Researcher: The target is tubulin-specific chaperone A from Spirurina, possibly just one domain of it.

Its sequence is MTSESVLKLVGIKTGVVKRLYKELAAYEKEVEKETVELEKLKTESSSDEFRIKKQAELLQLVDSNMILLEGTDQLNAAMEQINAKISSN

The starting 90-residue minibinder is SMIDRLLDEVEKLLEKFESLVDEFASGKAGPGGKQKIAKSKNKLVSAIIKTYRRMMRTGKASRKQKKRLQELAARALDRMAQVLEILDNQ

Folding the sequences together gives this model.
Amino acid sequence: MTSESVLKLVGIKTGVVKRLYKELAAYEKEVEKETVELEKLKTESSSDEFRIKKQAELLQLVDSNMILLEGTDQLNAAMEQINAKISSN
Amino acid sequence: SMIDRLLDEVEKLLEKFESLVDEFASGKAGPGGKQKIAKSKNKLVSAIIKTYRRMMRTGKASRKQKKRLQELAARALDRMAQVLEILDNQ
């Protein structure tokens, strides 16, 4: 095996490695850019989240009666089933 | 307040009902245990519905009072489901 063949092989692999590091560095910069953009969207989403939270509070105030009504319907149904089973026995 | 008094009555009736169900489930109910459960559940459900109707009619129940009634009704329903399960296994 000649030293020139070994040097050529090492040279090729060194170039590939340098290119991979350059591509990796570019990729890391792209990921950082996208991370910053995501944080900006989260900040804007915070504003929307505050409005969403206020709307949810208003809906819960309106819907509390519906939850109680559903609860009373379930109790009536269970009561009717108990009555039927006790009467059949 | 009137609503608080109604909620206190619901809780009292619920505790009585739960006691009767515990006796029934443990096999320690005497003769008439089913009838005692039936009467107790009727009083309990009537009190819950009366409290709900008072809340709707006045429009003055607080969020805390509504949550309390919801929790008491959920406990009642859980124990009524337990009674149904016991009766199905007899």

Which site are we discussing?

Modeller: A largely helical surface running from about Q60 to I86 of the target, together with R19, E23 and Y27. All structures and outcomes here are computed predictions, with no binding measurements behind them. Each mutant is compared with the baseline, the best design so far.

Researcher: True or false: K34R, A73R and L84N together would boost predicted affinity.

Modeller: False; predicted affinity goes down. The replacements add two arginines and an asparagine across binder helices 2 and 3. Neither the start nor the mutant is placed reliably on the target, so contacts cannot explain the drop.

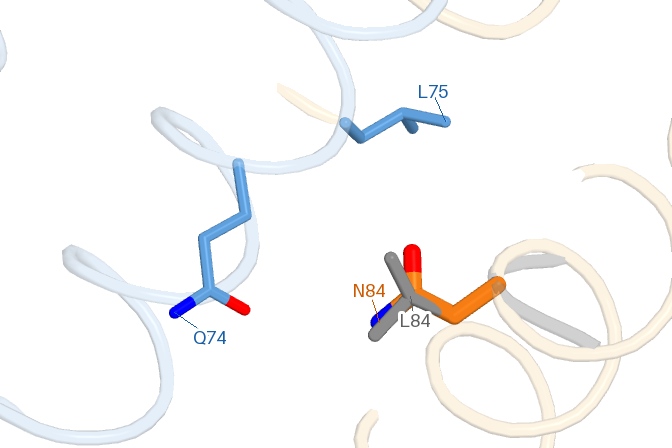
L84N near target Q74 and L75, with the old side chain gray, the new one orange and target residues blue. Each close-up shows one of several predicted models, with close polar atoms joined by dashes; the text follows the consensus of the predictions, so the two can differ.

Researcher: What do K34I, I48M and M56I do to binding?

Modeller: They weaken predicted binding. All three put hydrophobic side chains on helix 2, but the binder's position remains too uncertain to say why it does worse.

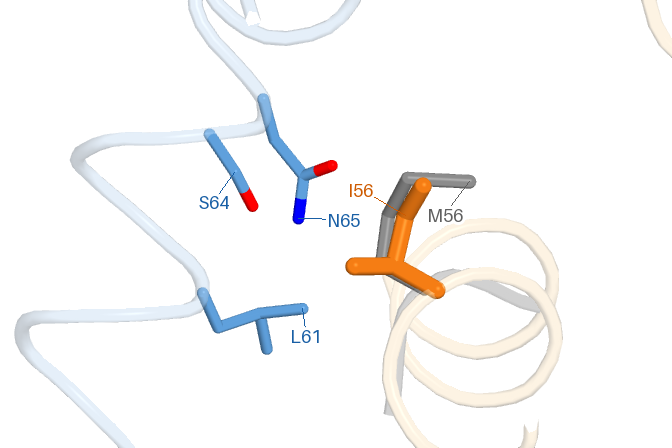
M56I with target L61, S64 and N65.

Researcher: Characterise the predicted binding outcome of M80S.

Modeller: Impaired binding is expected. A long hydrophobic side chain on helix 3 becomes small and polar. That may remove useful surface, though there is still no dependable pose to check.

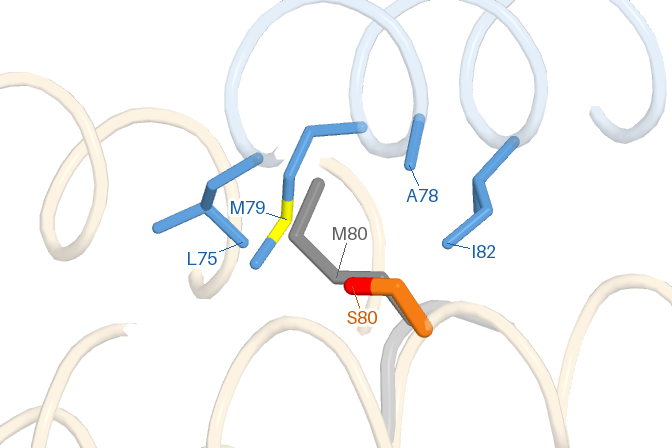
M80S with target L75, A78, M79 and I82.

Researcher: Would ordering I49H, K66H and L84I give me a better binder than I have now?

Modeller: Yes, a better binder is predicted, and a definite pose emerges. On helix 2, H49 rests against target T72 and hydrogen-bonds to N76. On helix 3, H66 meets target S64 and L68 and hydrogen-bonds to N65, while I84 nestles among target A78, Q81, I82 and K85. Histidine offers both a flat ring and polar nitrogens, which plausibly suits this mixed surface, but the three replacements share the credit. This becomes the baseline.

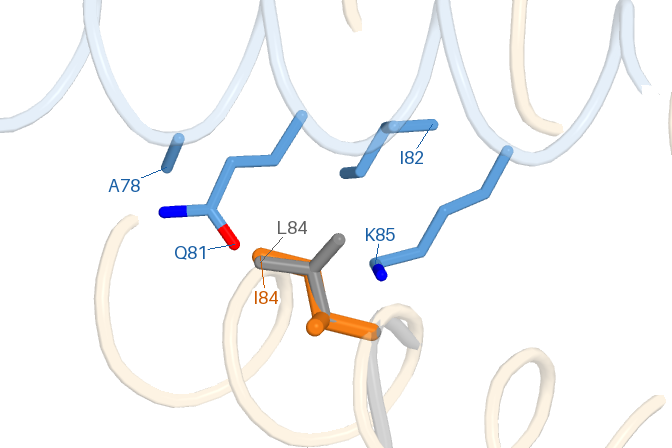
L84I with target A78, Q81, I82 and K85.

Researcher: With K41E, L77V and I84L, is predicted binding tightened or loosened?

Modeller: Loosened, by the look of the prediction, and the pose becomes uncertain again. In the baseline, K41 lies against target M79 and I82 and hydrogen-bonds to N83, L77 covers target Q74 and L75, and I84 fills the patch around target I82. Reversing a charge, shortening a side chain and restoring the original leucine could each contribute.

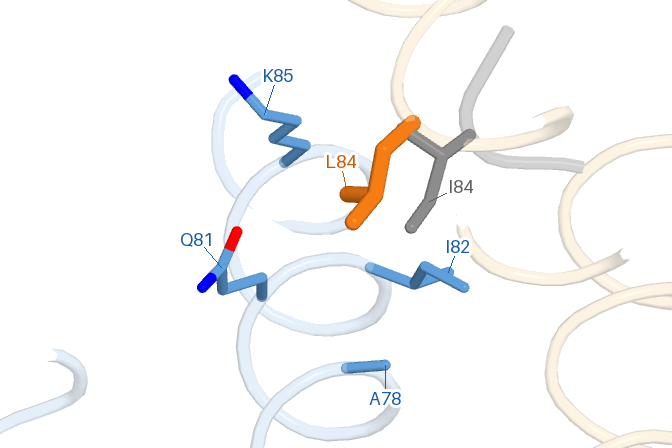
I84L with target A78, Q81, I82 and K85.

Researcher: True or false: N42H would raise predicted affinity.

Modeller: False; it stays about level. On helix 2, N42 only grazes target M79 and N83, and histidine grazes M79 alone, so little seems at stake. The baseline stands.

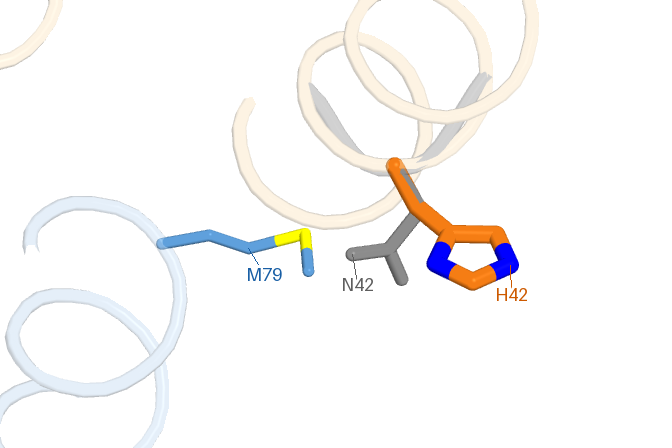
N42H with target M79.

Researcher: What does Y52H do to binding?

Modeller: It strengthens predicted binding. The helix 2 tyrosine lies against target L20, L68, L69 and T72. Histidine keeps L68 and L69 and adds a hydrogen bond to target N65. The smaller ring probably puts a polar atom where N65 can use it while still covering the leucines. H52 joins the baseline.

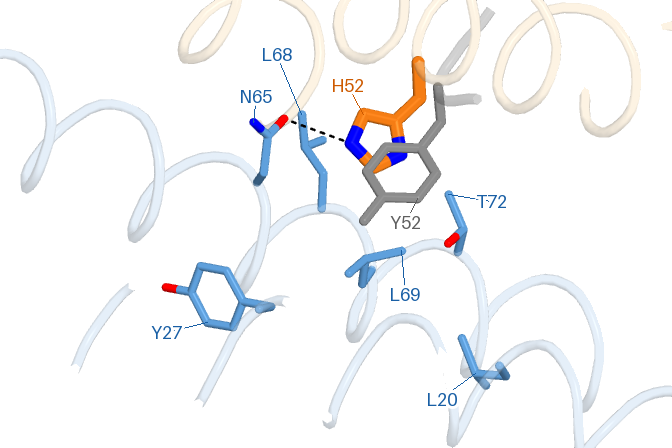
Y52H with target L20, Y27, N65, L68, L69 and T72.

Researcher: Characterise the predicted outcome of K41G, R54D and Q70E.

Modeller: Improved binding, in the model, so all three are carried forward. On helix 3, E70 keeps glutamine's contacts with target I67 and L68 and accepts a hydrogen bond from S64. G41 gives up lysine's contacts, merely brushing target M79, but binder N42 now bonds to target N83. Position 54 has no lasting target contact either way. There are apparent costs too: binder R53 nears the like-charged target R19, and contacts with target K85 are lost. The new hydrogen bonds may outweigh these.

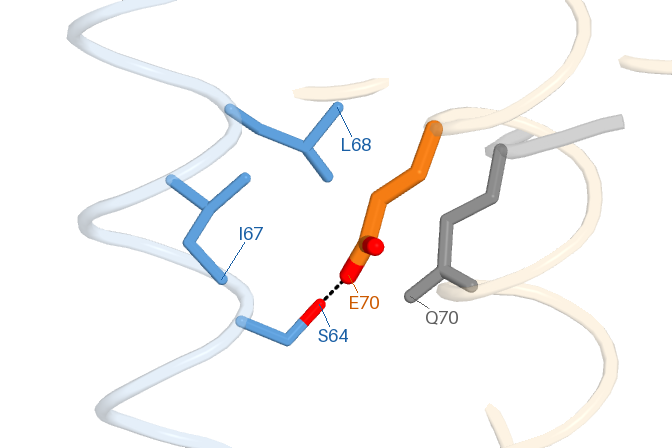
Q70E with target S64, I67 and L68.

Researcher: Would ordering H66F, E70M and Q82E give me a better binder?

Modeller: No, a worse one is predicted. F66 stays beside target L61 but cannot make histidine's hydrogen bonds to S64 and N65. M70 also loses its bond to target S64, reaching toward L20, E23, L24 and Y27 instead. Binder position 82 stays clear of the target. The added hydrophobic contact apparently fails to repay the lost polar pairing.

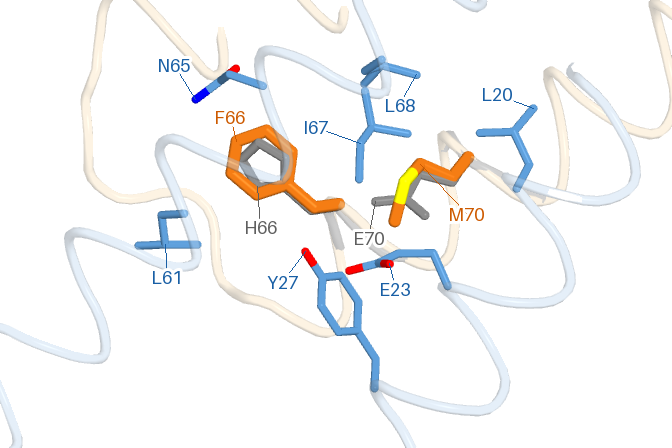
E70M and H66F with target L20, E23, Y27, L61, N65, I67 and L68.

Researcher: With A73D and M80F, is predicted binding tightened or loosened?

Modeller: Loosened, it appears. Alanine only skims target L75, whereas D73 presses against G71 and L75 and bonds to the T72 backbone. F80 meets the same target residues as methionine: L75, A78, M79 and I82. Binder V45 loses touch with target L75. A charge beside that leucine or the bulkier ring could be responsible.

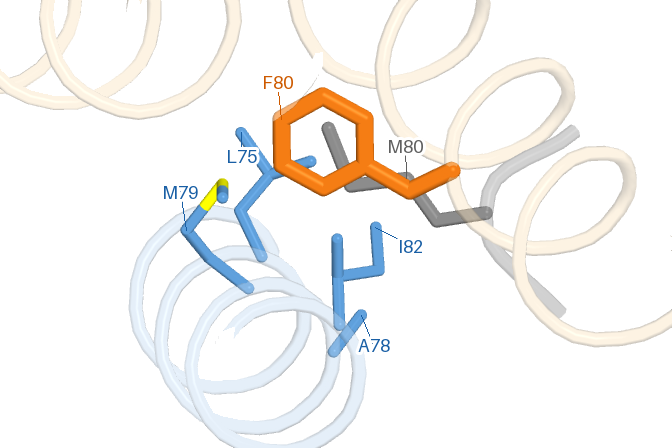
M80F with target L75, A78, M79 and I82.

Researcher: True or false: M80L would boost predicted affinity.

Modeller: False; predicted affinity barely moves. Leucine keeps target L75, A78 and I82, and although it loses M79, binder N42 picks up that contact. This hydrophobic patch seems to accept either side chain. The baseline keeps M80.

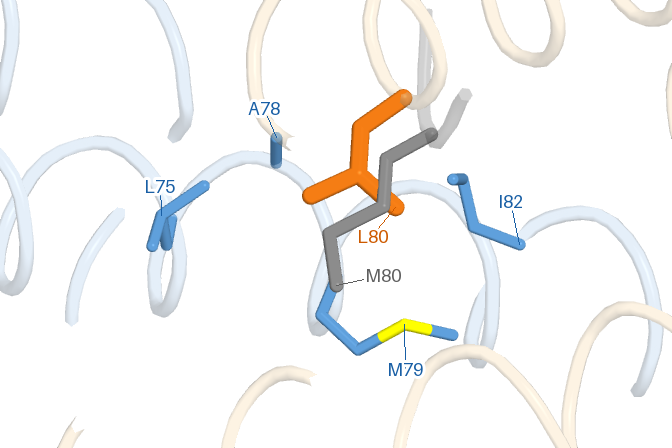
M80L with target L75, A78, M79 and I82.

Researcher: What do D78Y, A81I and E85I do to binding?

Modeller: They weaken it, according to the prediction. These helix 3 replacements gain little contact: position 78 stays off the target, position 81 exchanges target V6 for L9, and position 85 still just brushes target M1. The contacts offer no clear reason for the decline.

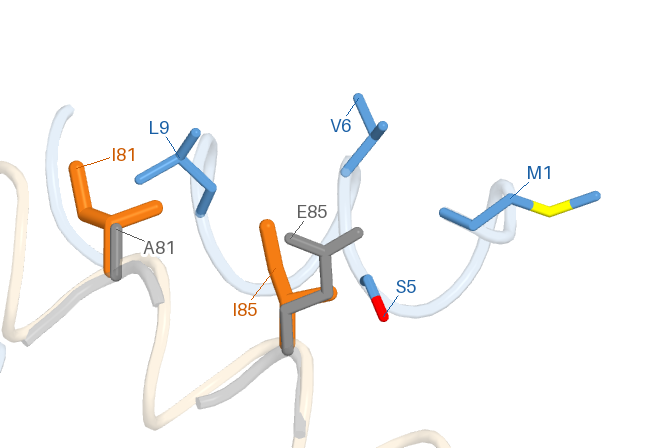
A81I and E85I with target M1, S5, V6 and L9.

Researcher: Characterise the predicted outcome of N42F, R63S and E85D.

Modeller: Essentially unchanged binding is expected. F42 trades a hydrogen bond to target N83 for packing against M79 and N83. On helix 3, S63 loses arginine's bond to target Q60, and D85 loses a faint contact with target M1. Binder D88 regains target K85, so gains and losses may cancel. None is kept.

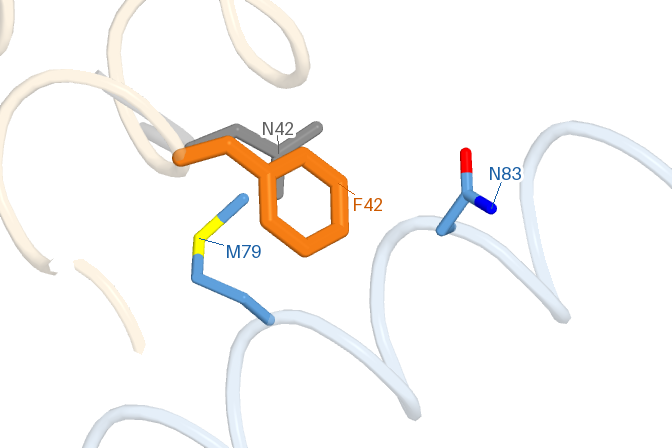
N42F with target M79 and N83.

Researcher: Would ordering H52M, M80I and A81R give me a better binder?

Modeller: No, a far worse one is predicted. M52 lies against target L68, L69 and T72 but forfeits the hydrogen bond to N65. I80 loses target L75, and R81 leaves target V6 to graze Q74. Binder R63 also loses its bond to target Q60, and both H66 and E70 lose theirs to target S64. The unravelling of that polar network is a likely cause.

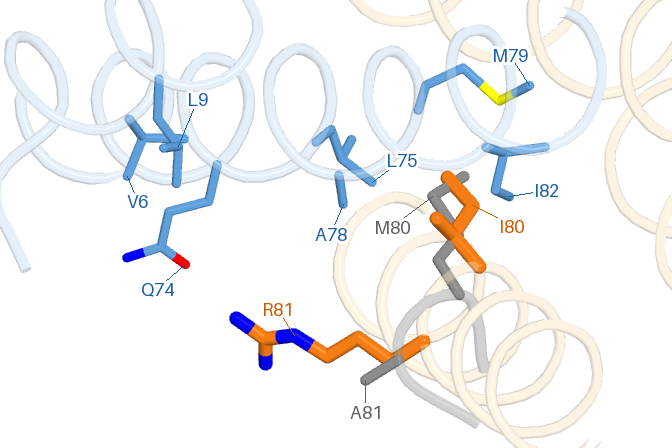
M80I and A81R with target V6, L9, Q74, L75, A78, M79 and I82.

Researcher: With G41R, H49I and H66I, is predicted binding tightened or loosened?

Modeller: Greatly loosened in the prediction, with no trustworthy pose left. In the baseline, G41 and H49 make only glancing contacts, with target M79 and L20 respectively, while H66 leans against target L61 and bonds to S64 and N65. An isoleucine side chain cannot form those bonds, which makes H66I a suspect, though it is not isolated.

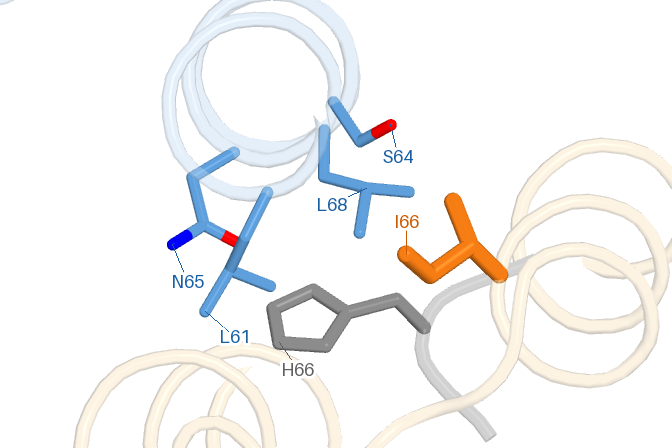
H66I with target L61, S64, N65 and L68.

Researcher: True or false: G41Q, E70T and D78N would raise predicted affinity.

Modeller: False; predicted affinity falls sharply and the binder shifts. Q41 gains target M79 and I82 and a bond to N83, and N78 skims target S3. But the shorter T70 leaves target S64, I67 and L68 for L20 and L24, and binder H66 loses its S64 bond too. Even a new salt bridge from binder K67 to target E28 does not appear to compensate.

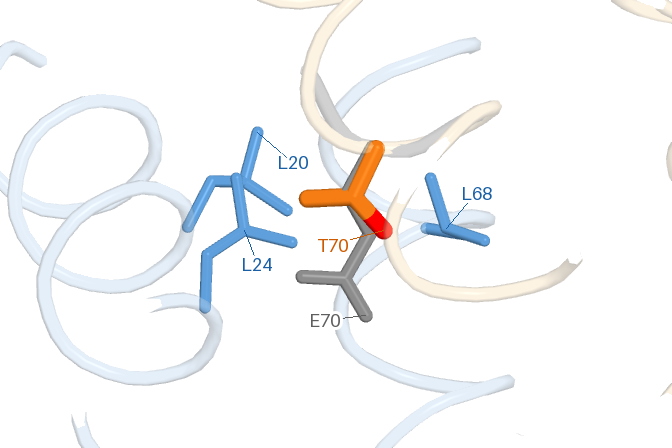
E70T with target L20, L24 and L68.

Researcher: What do M56Q and R63L do to binding?

Modeller: They strengthen predicted binding. On helix 2, methionine rests against target Y27 and L69, whereas glutamine hydrogen-bonds to Y27. L63 swaps arginine's bond to target Q60 for close packing there, and binder E70 settles against target S64. Glutamine's amide may be a better partner for the tyrosine, but either replacement could drive the gain. Both enter the baseline.

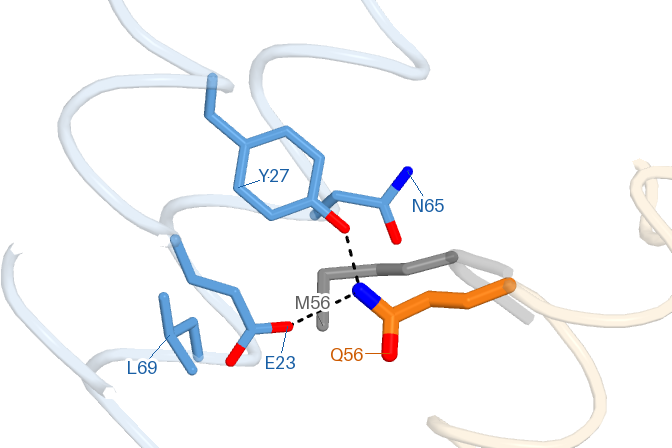
M56Q with target E23, Y27, N65 and L69.

Researcher: Characterise the predicted outcome of E15K and K60A.

Modeller: Binding is predicted to hold steady. Binder position 15, on helix 1, and position 60, in a loop, have no persistent target contact before or after, which probably explains it. Neither replacement is kept.

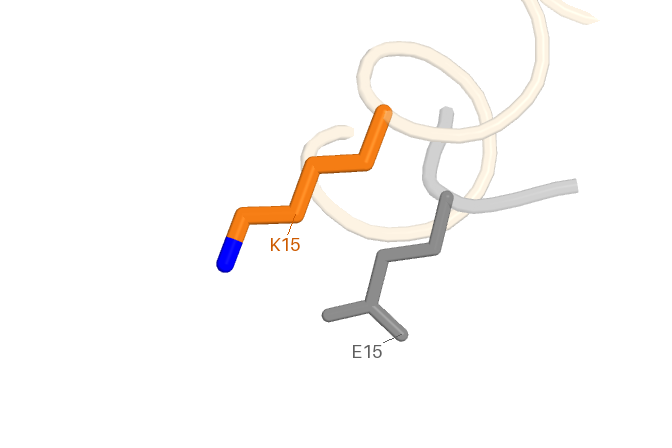
E15K, with no target residue near enough to be drawn.

Researcher: Which design is best overall?

Modeller: The one carrying K41G, I49H, Y52H, R54D, M56Q, R63L, K66H, Q70E and L84I. It is predicted to be far better than the start, with a confidently modelled interface.

Its sequence is SMIDRLLDEVEKLLEKFESLVDEFASGKAGPGGKQKIAKSGNKLVSAIHKTHRDMQRTGKASLKQHKRLEELAARALDRMAQVIEILDNQ

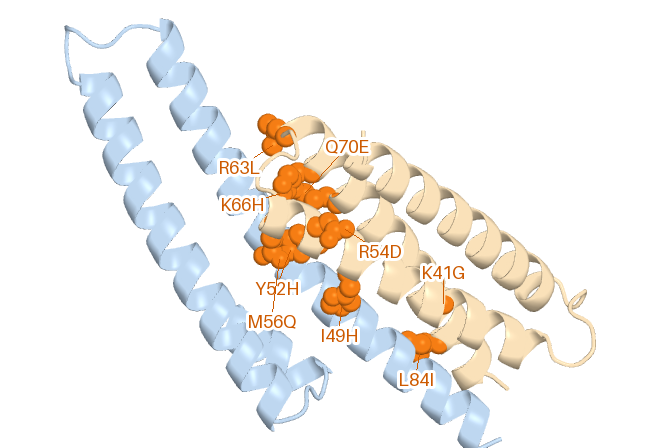
The final complex, with the target pale blue, the binder pale orange and side chains that differ from the start as orange spheres.

Researcher: What does this target want from a binder?

Modeller: The predictions favor two contact regions, both served by binder helices 2 and 3. One is polar, calling for side chains that hydrogen-bond while covering nearby hydrophobic residues: H52 pairs with target N65, H66 and E70 with target S64, Q56 with target Y27, and H49 with target N76. Of these, only H52 earns its place as a single replacement. Binder L63 adds packing against target Q60.

The other is the hydrophobic stretch around target L75, A78, M79 and I82, covered by binder V45, I48, L77, M80, V83 and I84. Aliphatic side chains appear to suit it, with leucine about as good as methionine at 80. Salt bridges flank the interface, from binder R53 to target E23 and binder D88 to target K85, although R53 also sits near target R19.

The predictions argue against serine at 80 and against giving up the hydrogen bonds at 52, 66 and 70, although those losses always come alongside other replacements. They also discourage chasing extra hydrophobic contact at the expense of the pairing with target S64 and N65.